The target is a membrane protein from Bacillaceae, or possibly one domain of it.

Target sequence: MNYHEIKQTLEEKKHHLVDKLKDPNLLSEQKIEIQNAIDNYEYIIELTEMNHYKRGTLIEGASDNE

Starting nanobody, numbered sequentially along its chain: EVQLLESGGGEVQPGGSLRLSCAASGFTLDLFTMSWYRQAPGKQREWVSTIFTEIITRYAESVKGRFTISRDNAKNTLYLQMSSLRAEDTAVYYCAKPVGIVRRRGRRGPPGEYWGQGTLVTVKP

Predicted starting complex, target first:
Amino acid sequence: MNYHEIKQTLEEKKHHLVDKLKDPNLLSEQKIEIQNAIDNYEYIIELTEMNHYKRGTLIEGASDNE
Amino acid sequence: EVQLLESGGGEVQPGGSLRLSCAASGFTLDLFTMSWYRQAPGKQREWVSTIFTEIITRYAESVKGRFTISRDNAKNTLYLQMSSLRAEDTAVYYCAKPVGIVRRRGRRGPPGEYWGQGTLVTVKP
């Protein structure tokens, strides 16, 4: 999978979790756990972006794959 | 209460296979990225594999091509299928769940993790 496919898949998972927070029947503990899951995916998306956009900063002509 | 219970460890000959299980309770496993770690005697715990989504998985270079991470959402269980086992794979294996993100000076840090008691895998010499 390329960078755009990986990022899109992670964002789709995050958006699904955001939609789960809209359930009015959630208990407070459930809301906290879903928010923690969202925060973890946001962190992973941020790392994926940083890893992609750092190519060529330290290694000329190289690509950061994976 | 969050609990992770690893199982499936045991003794195996070199080249053999084992499947480890991690039964989760107190949370829905499918909501989270999940990881396997291992610790050999006298060594630091090392990362083995992470499942981010059903189609995004990552492996340590030392196990790539030999180990497969997966999960069964209906059983709330994480798996590690191990094949072509070697002596250096001998370790206690732990599954891990991320916890909330800790921010330091306004920036995200890496999440902490909960892990279970582990399951011992011994690959005979």

None of these binders was made or tested, so all structures and binding effects are predictions.

Problem: In the starting binder, CDR1 Asp30 forms a salt bridge with target Lys13, and CDR2 Phe52 rests against target Ile44. Is D30G/F52Y predicted to lose affinity?

Solution: No, it gains predicted affinity and becomes the incumbent. Gly30 gives up the salt bridge but keeps a backbone hydrogen bond to Lys13, while Tyr52 retains the old ring's contacts. Binder Leu31 leaves target Leu17 and Lys20, and binder Thr28 gains a hydrogen bond to target Glu33, so glycine may let CDR1 settle differently.

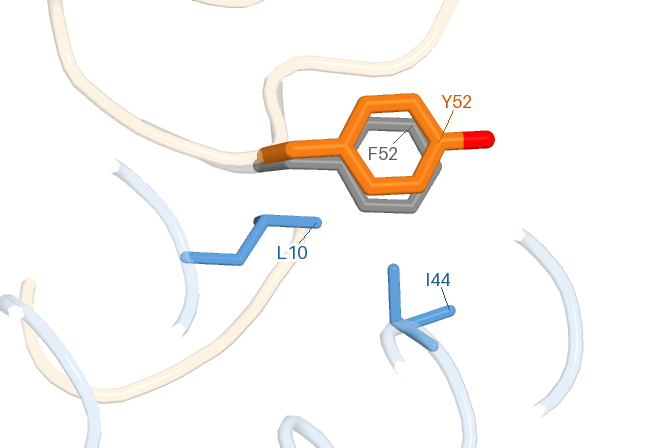
F52Y, with the old side chain gray, the new one orange, and target Leu10 and Ile44 blue. Throughout, dashed lines are the polar contacts of just the one model drawn; the description keeps to bonds found in a majority of the models.

Problem: In CDR3, Pro98 touches target Asn40, and Ile101 lies against target Asp39 and Tyr43. What would you expect from P98M/I101V?

Solution: Expect much weaker binding, with no reliable bound structure. Losing proline's rigidity and shortening isoleucine could each unsettle the loop.

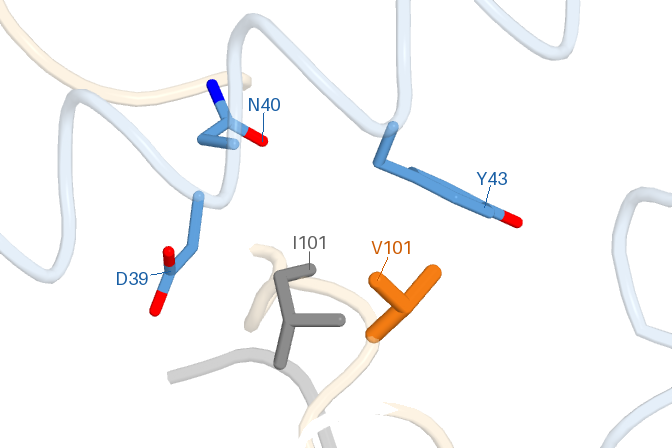
I101V beside target Asp39, Asn40 and Tyr43.

Problem: Binder Phe27 grazes target Glu33, while binder Pro98 meets target Asn40. Does F27N/P98N gain or lose predicted affinity against the incumbent?

Solution: It loses a great deal, and its modelled placement is uncertain. Both mutants lacking Pro98 fare badly, hinting at a structural role, though neither isolates it.

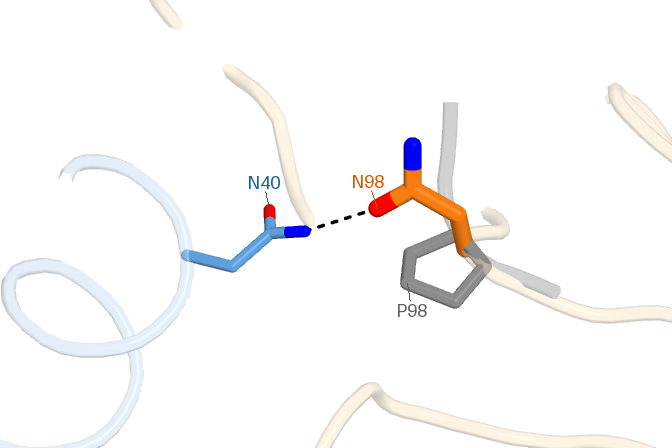
P98N beside target Asn40.

Problem: Binder Ile56 contacts target Met1, Ile6, Thr9 and Leu10. Binder Arg108 leans on target Glu42 and Tyr43, with salt bridges to Glu42 and Glu46. Would you predict I56L/R108K to bind more strongly or more weakly?

Solution: More strongly, by prediction, and both edits carry forward. Leu56 keeps all but Met1, Lys108 keeps only Tyr43, and binder Thr33 trades a backbone hydrogen bond to target Asn40 for contact with target Ile44. These changes do not readily explain the gain.

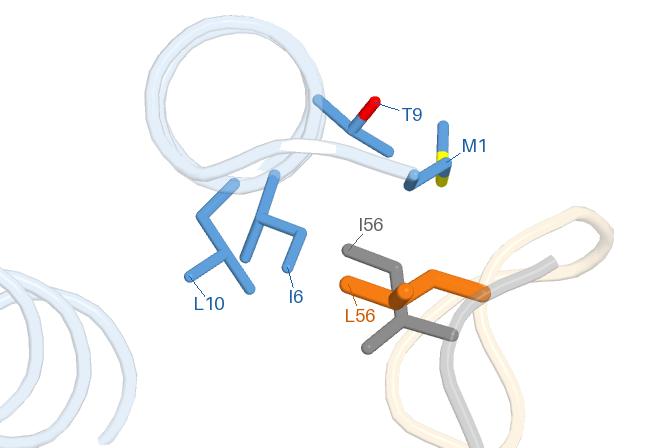
I56L among target Met1, Ile6, Thr9 and Leu10.

Problem: Binder Leu31 now sits against target Glu33, which binder Phe27 only brushes. Does F27G/L31F lose predicted affinity?

Solution: Yes, heavily, and no convincing complex emerges. Glycine may remove internal support from CDR1, or the larger ring at 31 may crowd the interface.

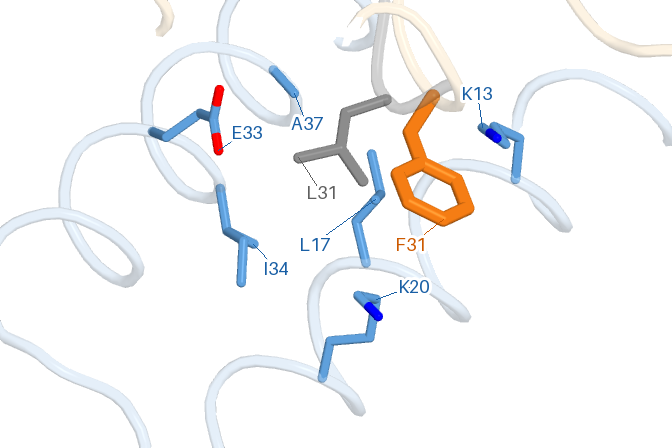
L31F overlaid on the incumbent's pose, near target Leu17, Lys20, Glu33 and Ala37.

Problem: Binder Gly30 has a backbone hydrogen bond to target Lys13, and CDR2 Arg58 just reaches target Ile6. What would you expect from G30L/R58Y?

Solution: Expect far weaker binding. Leu30 keeps the bond and Tyr58 still skims Ile6, so the contacts leave the drop unexplained.

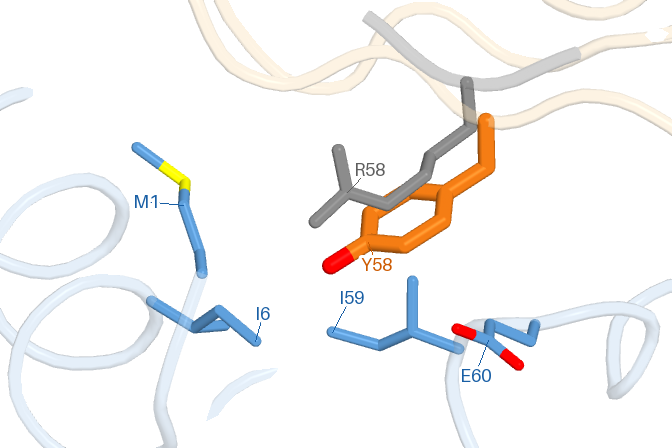
R58Y with target Met1, Ile6, Ile59 and Glu60.

Problem: Binder Phe32 covers Glu33, Asn36 and Ala37 on a target helix, while binder Gly30 bonds to target Lys13. Does G30K/F32V gain or lose predicted affinity?

Solution: It loses sharply, leaving no dependable pose. Valine probably cannot cover the ring's patch, and the new lysine may repel Lys13.

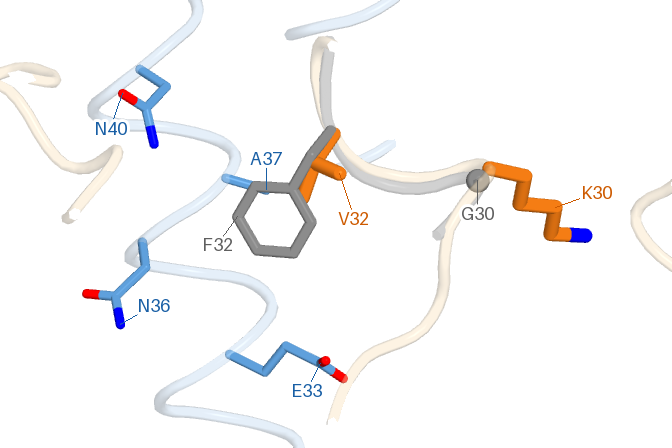
G30K/F32V overlaid on the incumbent's pose, with target Glu33, Asn36, Ala37 and Asn40.

Problem: Binder Phe32 lies on that same helix, binder Ile55 on target Thr9, and binder Pro111 on target Tyr43. Would you expect F32Y/I55V/P111L to be a stronger or weaker binder?

Solution: Much weaker in the prediction, with its position unresolved. Tyrosine's hydroxyl may fit poorly against the helix, but any of the three edits could be responsible.

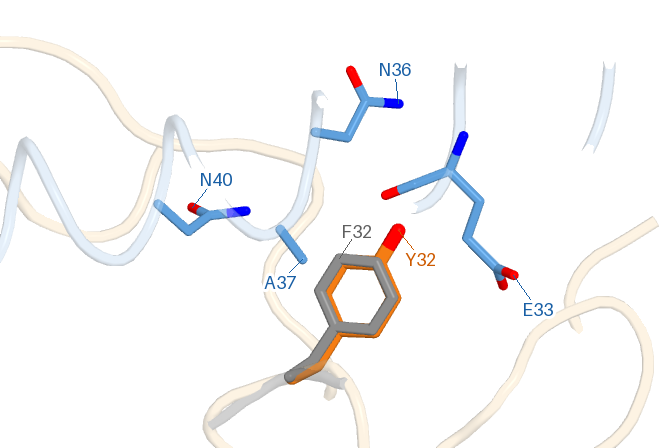
F32Y overlaid on the incumbent's pose, with target Glu33, Asn36, Ala37 and Asn40.

Problem: Binder Leu56 touches target Ile6, Thr9 and Leu10, and binder Pro111 still meets target Tyr43. Does L56I/P111S lose predicted affinity?

Solution: No, it gains, and becomes the incumbent. The restored Ile56 rests on Leu10, while Ser111 has no lasting contact. The binder shifts: its Leu31 reaches target Ala37, and its Leu31 and Phe32 engage target Asn40. Binder Gly30 releases target Lys13, and binder Thr33 leaves target Tyr41 and Ile44. This reseating may matter more than either side chain's own contacts.

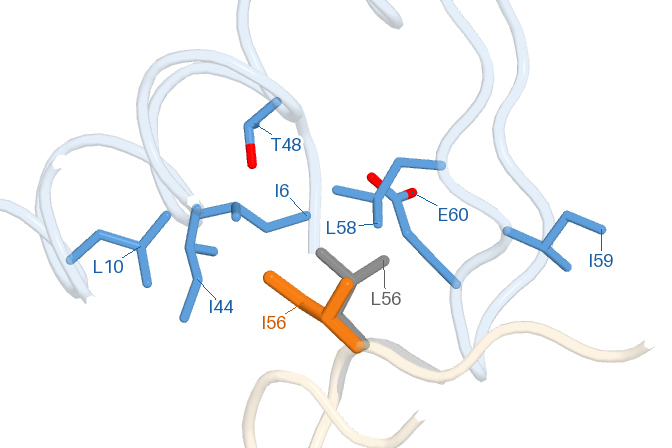
L56I, with the earlier binder overlaid on the new pose, near target Ile6, Leu10, Ile44 and Thr48.

Problem: Binder Phe32 now spans target Glu33, Asn36, Ala37 and Asn40, while CDR2 Tyr59 has no consistent partner. What would you expect from F32R/Y59R?

Solution: Expect much weaker binding and no clear docking position. Although Glu33 offers an opposite charge, flexible arginine probably replaces a flat, nonpolar ring poorly.

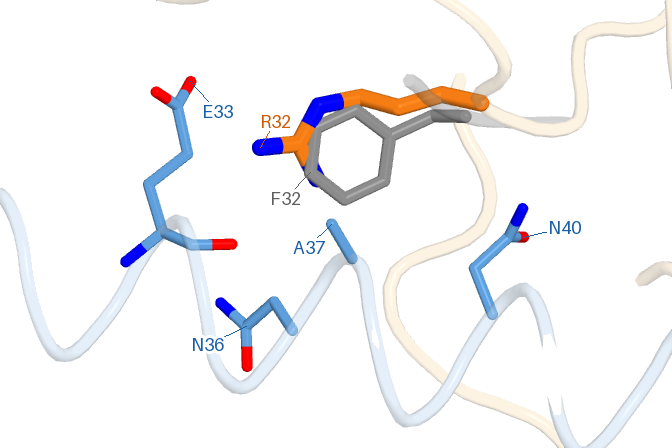
F32R overlaid on the incumbent's pose, with target Glu33, Asn36, Ala37 and Asn40.

Problem: Binder Phe32 holds that helical patch, and binder Ile56 touches target Leu10. Does F32N/I56R gain or lose predicted affinity?

Solution: It loses by a wide margin, without a trustworthy pose. Asparagine offers less packing surface, and arginine brings charge to a hydrophobic spot, so either could hurt.

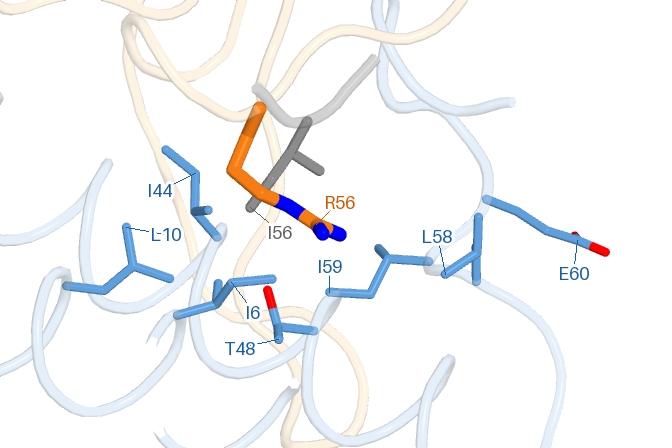
I56R near target Ile6, Leu10, Ile44 and Thr48.

Problem: Binder Thr33 hydrogen-bonds to target Asn40. In CDR3, Val102 has no regular contact, while Lys108 lies along target Glu42, Tyr43 and Glu46, forming a salt bridge with Glu42. Would you predict stronger or weaker binding for T33P/V102T/K108L?

Solution: Far weaker, as modelled, with no settled complex. Proline lacks threonine's hydroxyl and backbone NH, and leucine cannot pair with glutamate, so lost polar interactions are plausible causes.

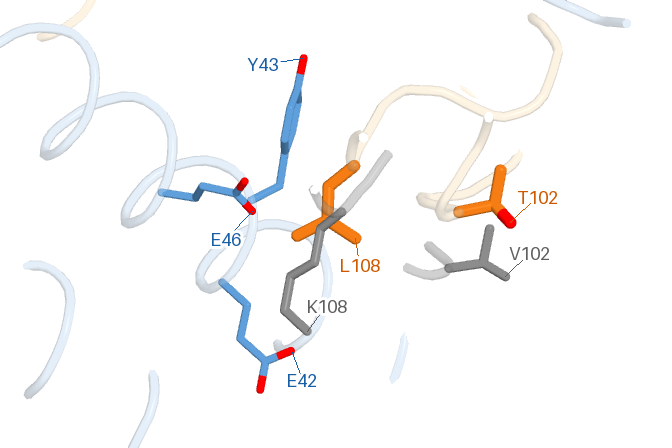
V102T/K108L with target Glu42, Tyr43 and Glu46.

Problem: Binder Thr33 makes backbone and side-chain hydrogen bonds with target Asn40, while CDR3 Arg104 has no stable partner. Does T33S/R104V lose predicted affinity?

Solution: Yes, predicted affinity falls. Ser33 still hydrogen-bonds to Asn40, but the backbone bonds involving binder positions 31 and 33 disappear, and Val104 stays unengaged. Threonine's methyl group may help position the loop.

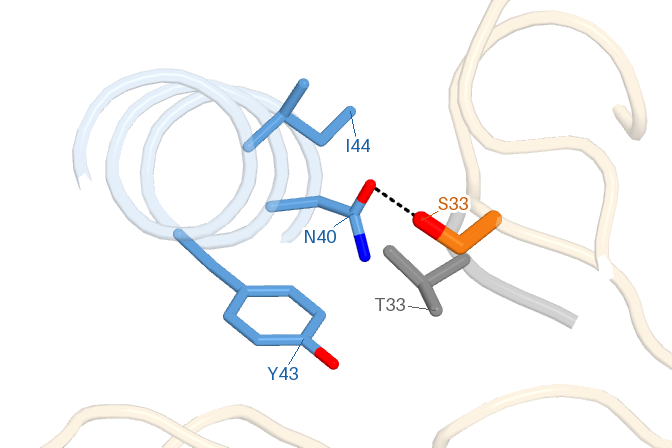
T33S beside target Asn40, Tyr43 and Ile44.

Problem: In CDR2, Tyr52 presses against target Tyr43, Ile44 and Leu47, while binder Thr57 and Tyr59 make no sustained contact. What would you expect from Y52H/T57S/Y59K?

Solution: Expect stronger binding, and this mutant becomes the incumbent. The pose shifts, with His52 keeping Tyr43 and Ile44, and binder Leu31 losing its backbone bond to target Asn40. Ser57 brushes target Asp64 and Asn65, and Lys59 grazes Asn65. The smaller ring may seat CDR2 better, though the edits cannot be credited separately.

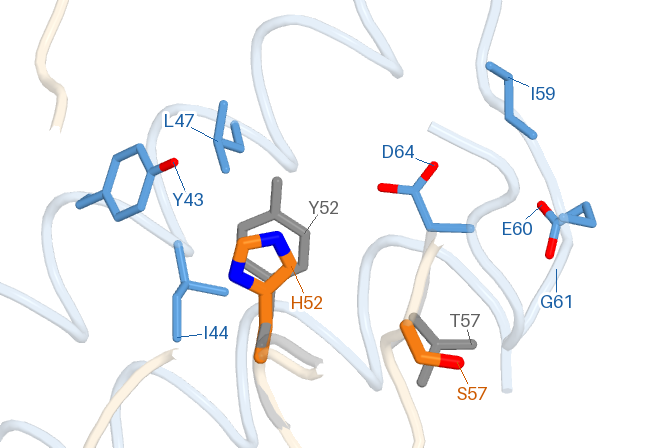
Y52H/T57S with target Tyr43, Ile44, Leu47 and Asp64.

Problem: Binder Phe27 lightly touches target Glu33, with which binder Thr28 makes a backbone hydrogen bond. Does F27L/T28V gain or lose predicted affinity?

Solution: It loses heavily, and cannot be placed reliably. These mild-looking edits remove a ring and a hydroxyl that may shape CDR1.

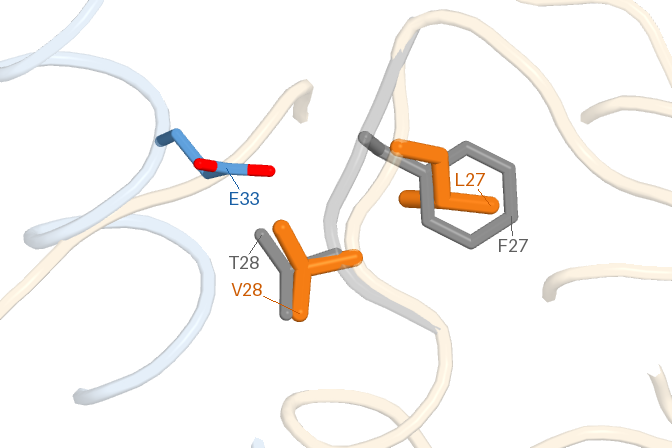
F27L/T28V overlaid on the incumbent's pose, beside target Glu33.

Problem: Binder Phe32 still covers the target helix from Glu33 to Asn40, and CDR2 Thr53 skims target Leu10 and Ile44. Would you expect F32R/T53L to be a stronger or weaker binder?

Solution: Much weaker, by prediction, with no credible pose. Arg32 has now fared badly alongside different edits, which points toward the missing ring.

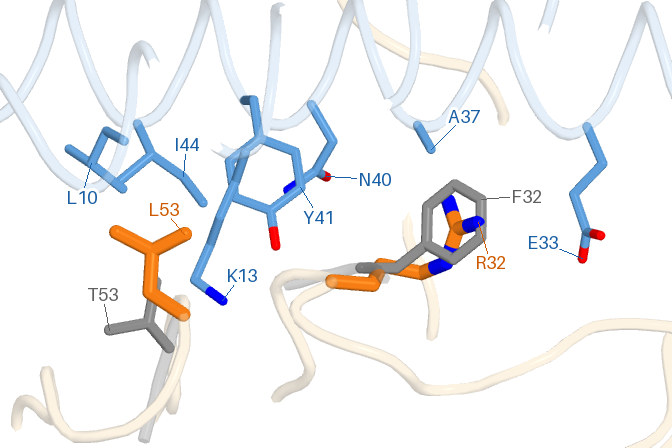
F32R/T53L overlaid on the incumbent's pose, with target Leu10, Glu33, Ala37, Asn40 and Ile44.

Problem: Binder Ile56 now only brushes target Ile6, Leu10, Ile44, Thr48 and Asp64, and CDR3 Pro110 grazes target Tyr43. Does I56V/P110N lose predicted affinity?

Solution: Yes, a great deal, and the bound arrangement is uncertain. Such light contacts hardly explain it, though proline may brace CDR3.

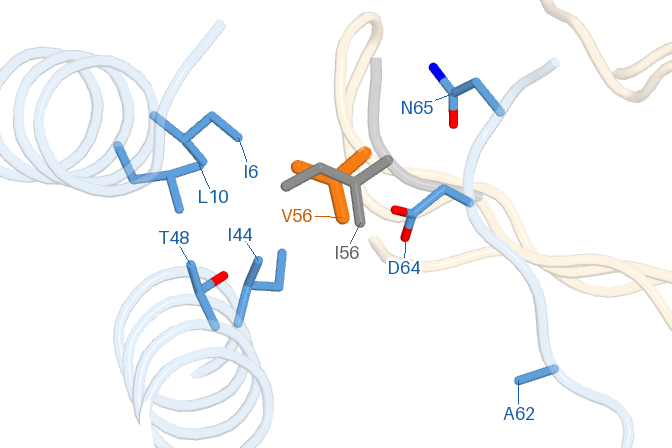
I56V near target Ile6, Leu10, Ile44, Thr48 and Asp64.

Problem: Binder Thr33 retains its hydrogen bonds to target Asn40, and CDR3 Gly106 just reaches target Glu46. What would you expect from T33Q/G106N?

Solution: Expect far weaker binding, with no well-defined complex. Glutamine may be too long for threonine's bonding geometry, or CDR3 may need glycine's flexibility.

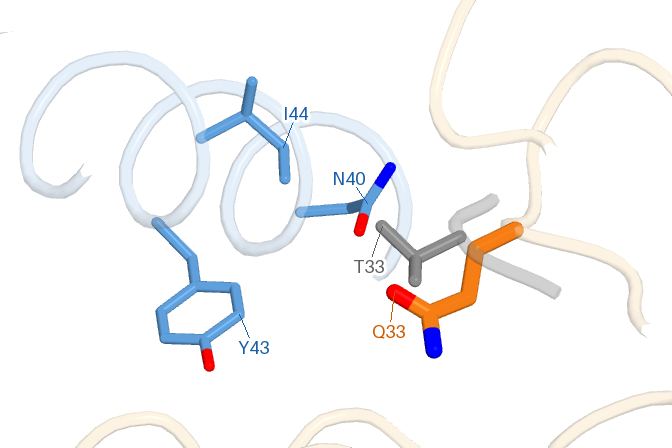
T33Q beside target Asn40, Tyr43 and Ile44.

The best design overall is the Y52H/T57S/Y59K mutant. It differs from the start by D30G/F52H/T57S/Y59K/R108K/P111S and is predicted to bind far better, with a confidently modelled interface.

Its sequence: EVQLLESGGGEVQPGGSLRLSCAASGFTLGLFTMSWYRQAPGKQREWVSTIHTEIISRKAESVKGRFTISRDNAKNTLYLQMSSLRAEDTAVYYCAKPVGIVRRRGRKGPSGEYWGQGTLVTVKP

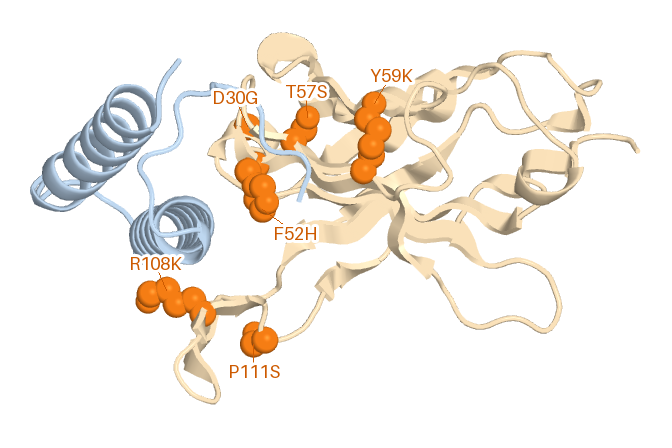
The final complex, with the target pale blue, the binder pale orange, and side chains that differ from the start as orange spheres.

Against this target, the predictions favor a CDR1 that fits the helix from Glu33 to Asn40: a phenylalanine ring at binder position 32, threonine at 33 to hydrogen-bond with target Asn40, leucine at 31 against target Ala37, and Thr28 bonded to target Glu33. In CDR2, they favor a ring at 52, histidine in the best design, against target Tyr43 and Ile44, and hydrophobic isoleucine or leucine at 56. In CDR3, they favor nonpolar Ile101 against target Tyr43, with positive Arg103 and Lys108 facing the target's acidic Glu42 and Glu46 patch.

They argue against replacing binder Phe32 or Thr33, and against removing possible loop supports such as Phe27, Pro98 and Pro110, even where these contact the target only lightly. Because every mutant combines edits, these preferences remain inferences, best supported at positions changed repeatedly.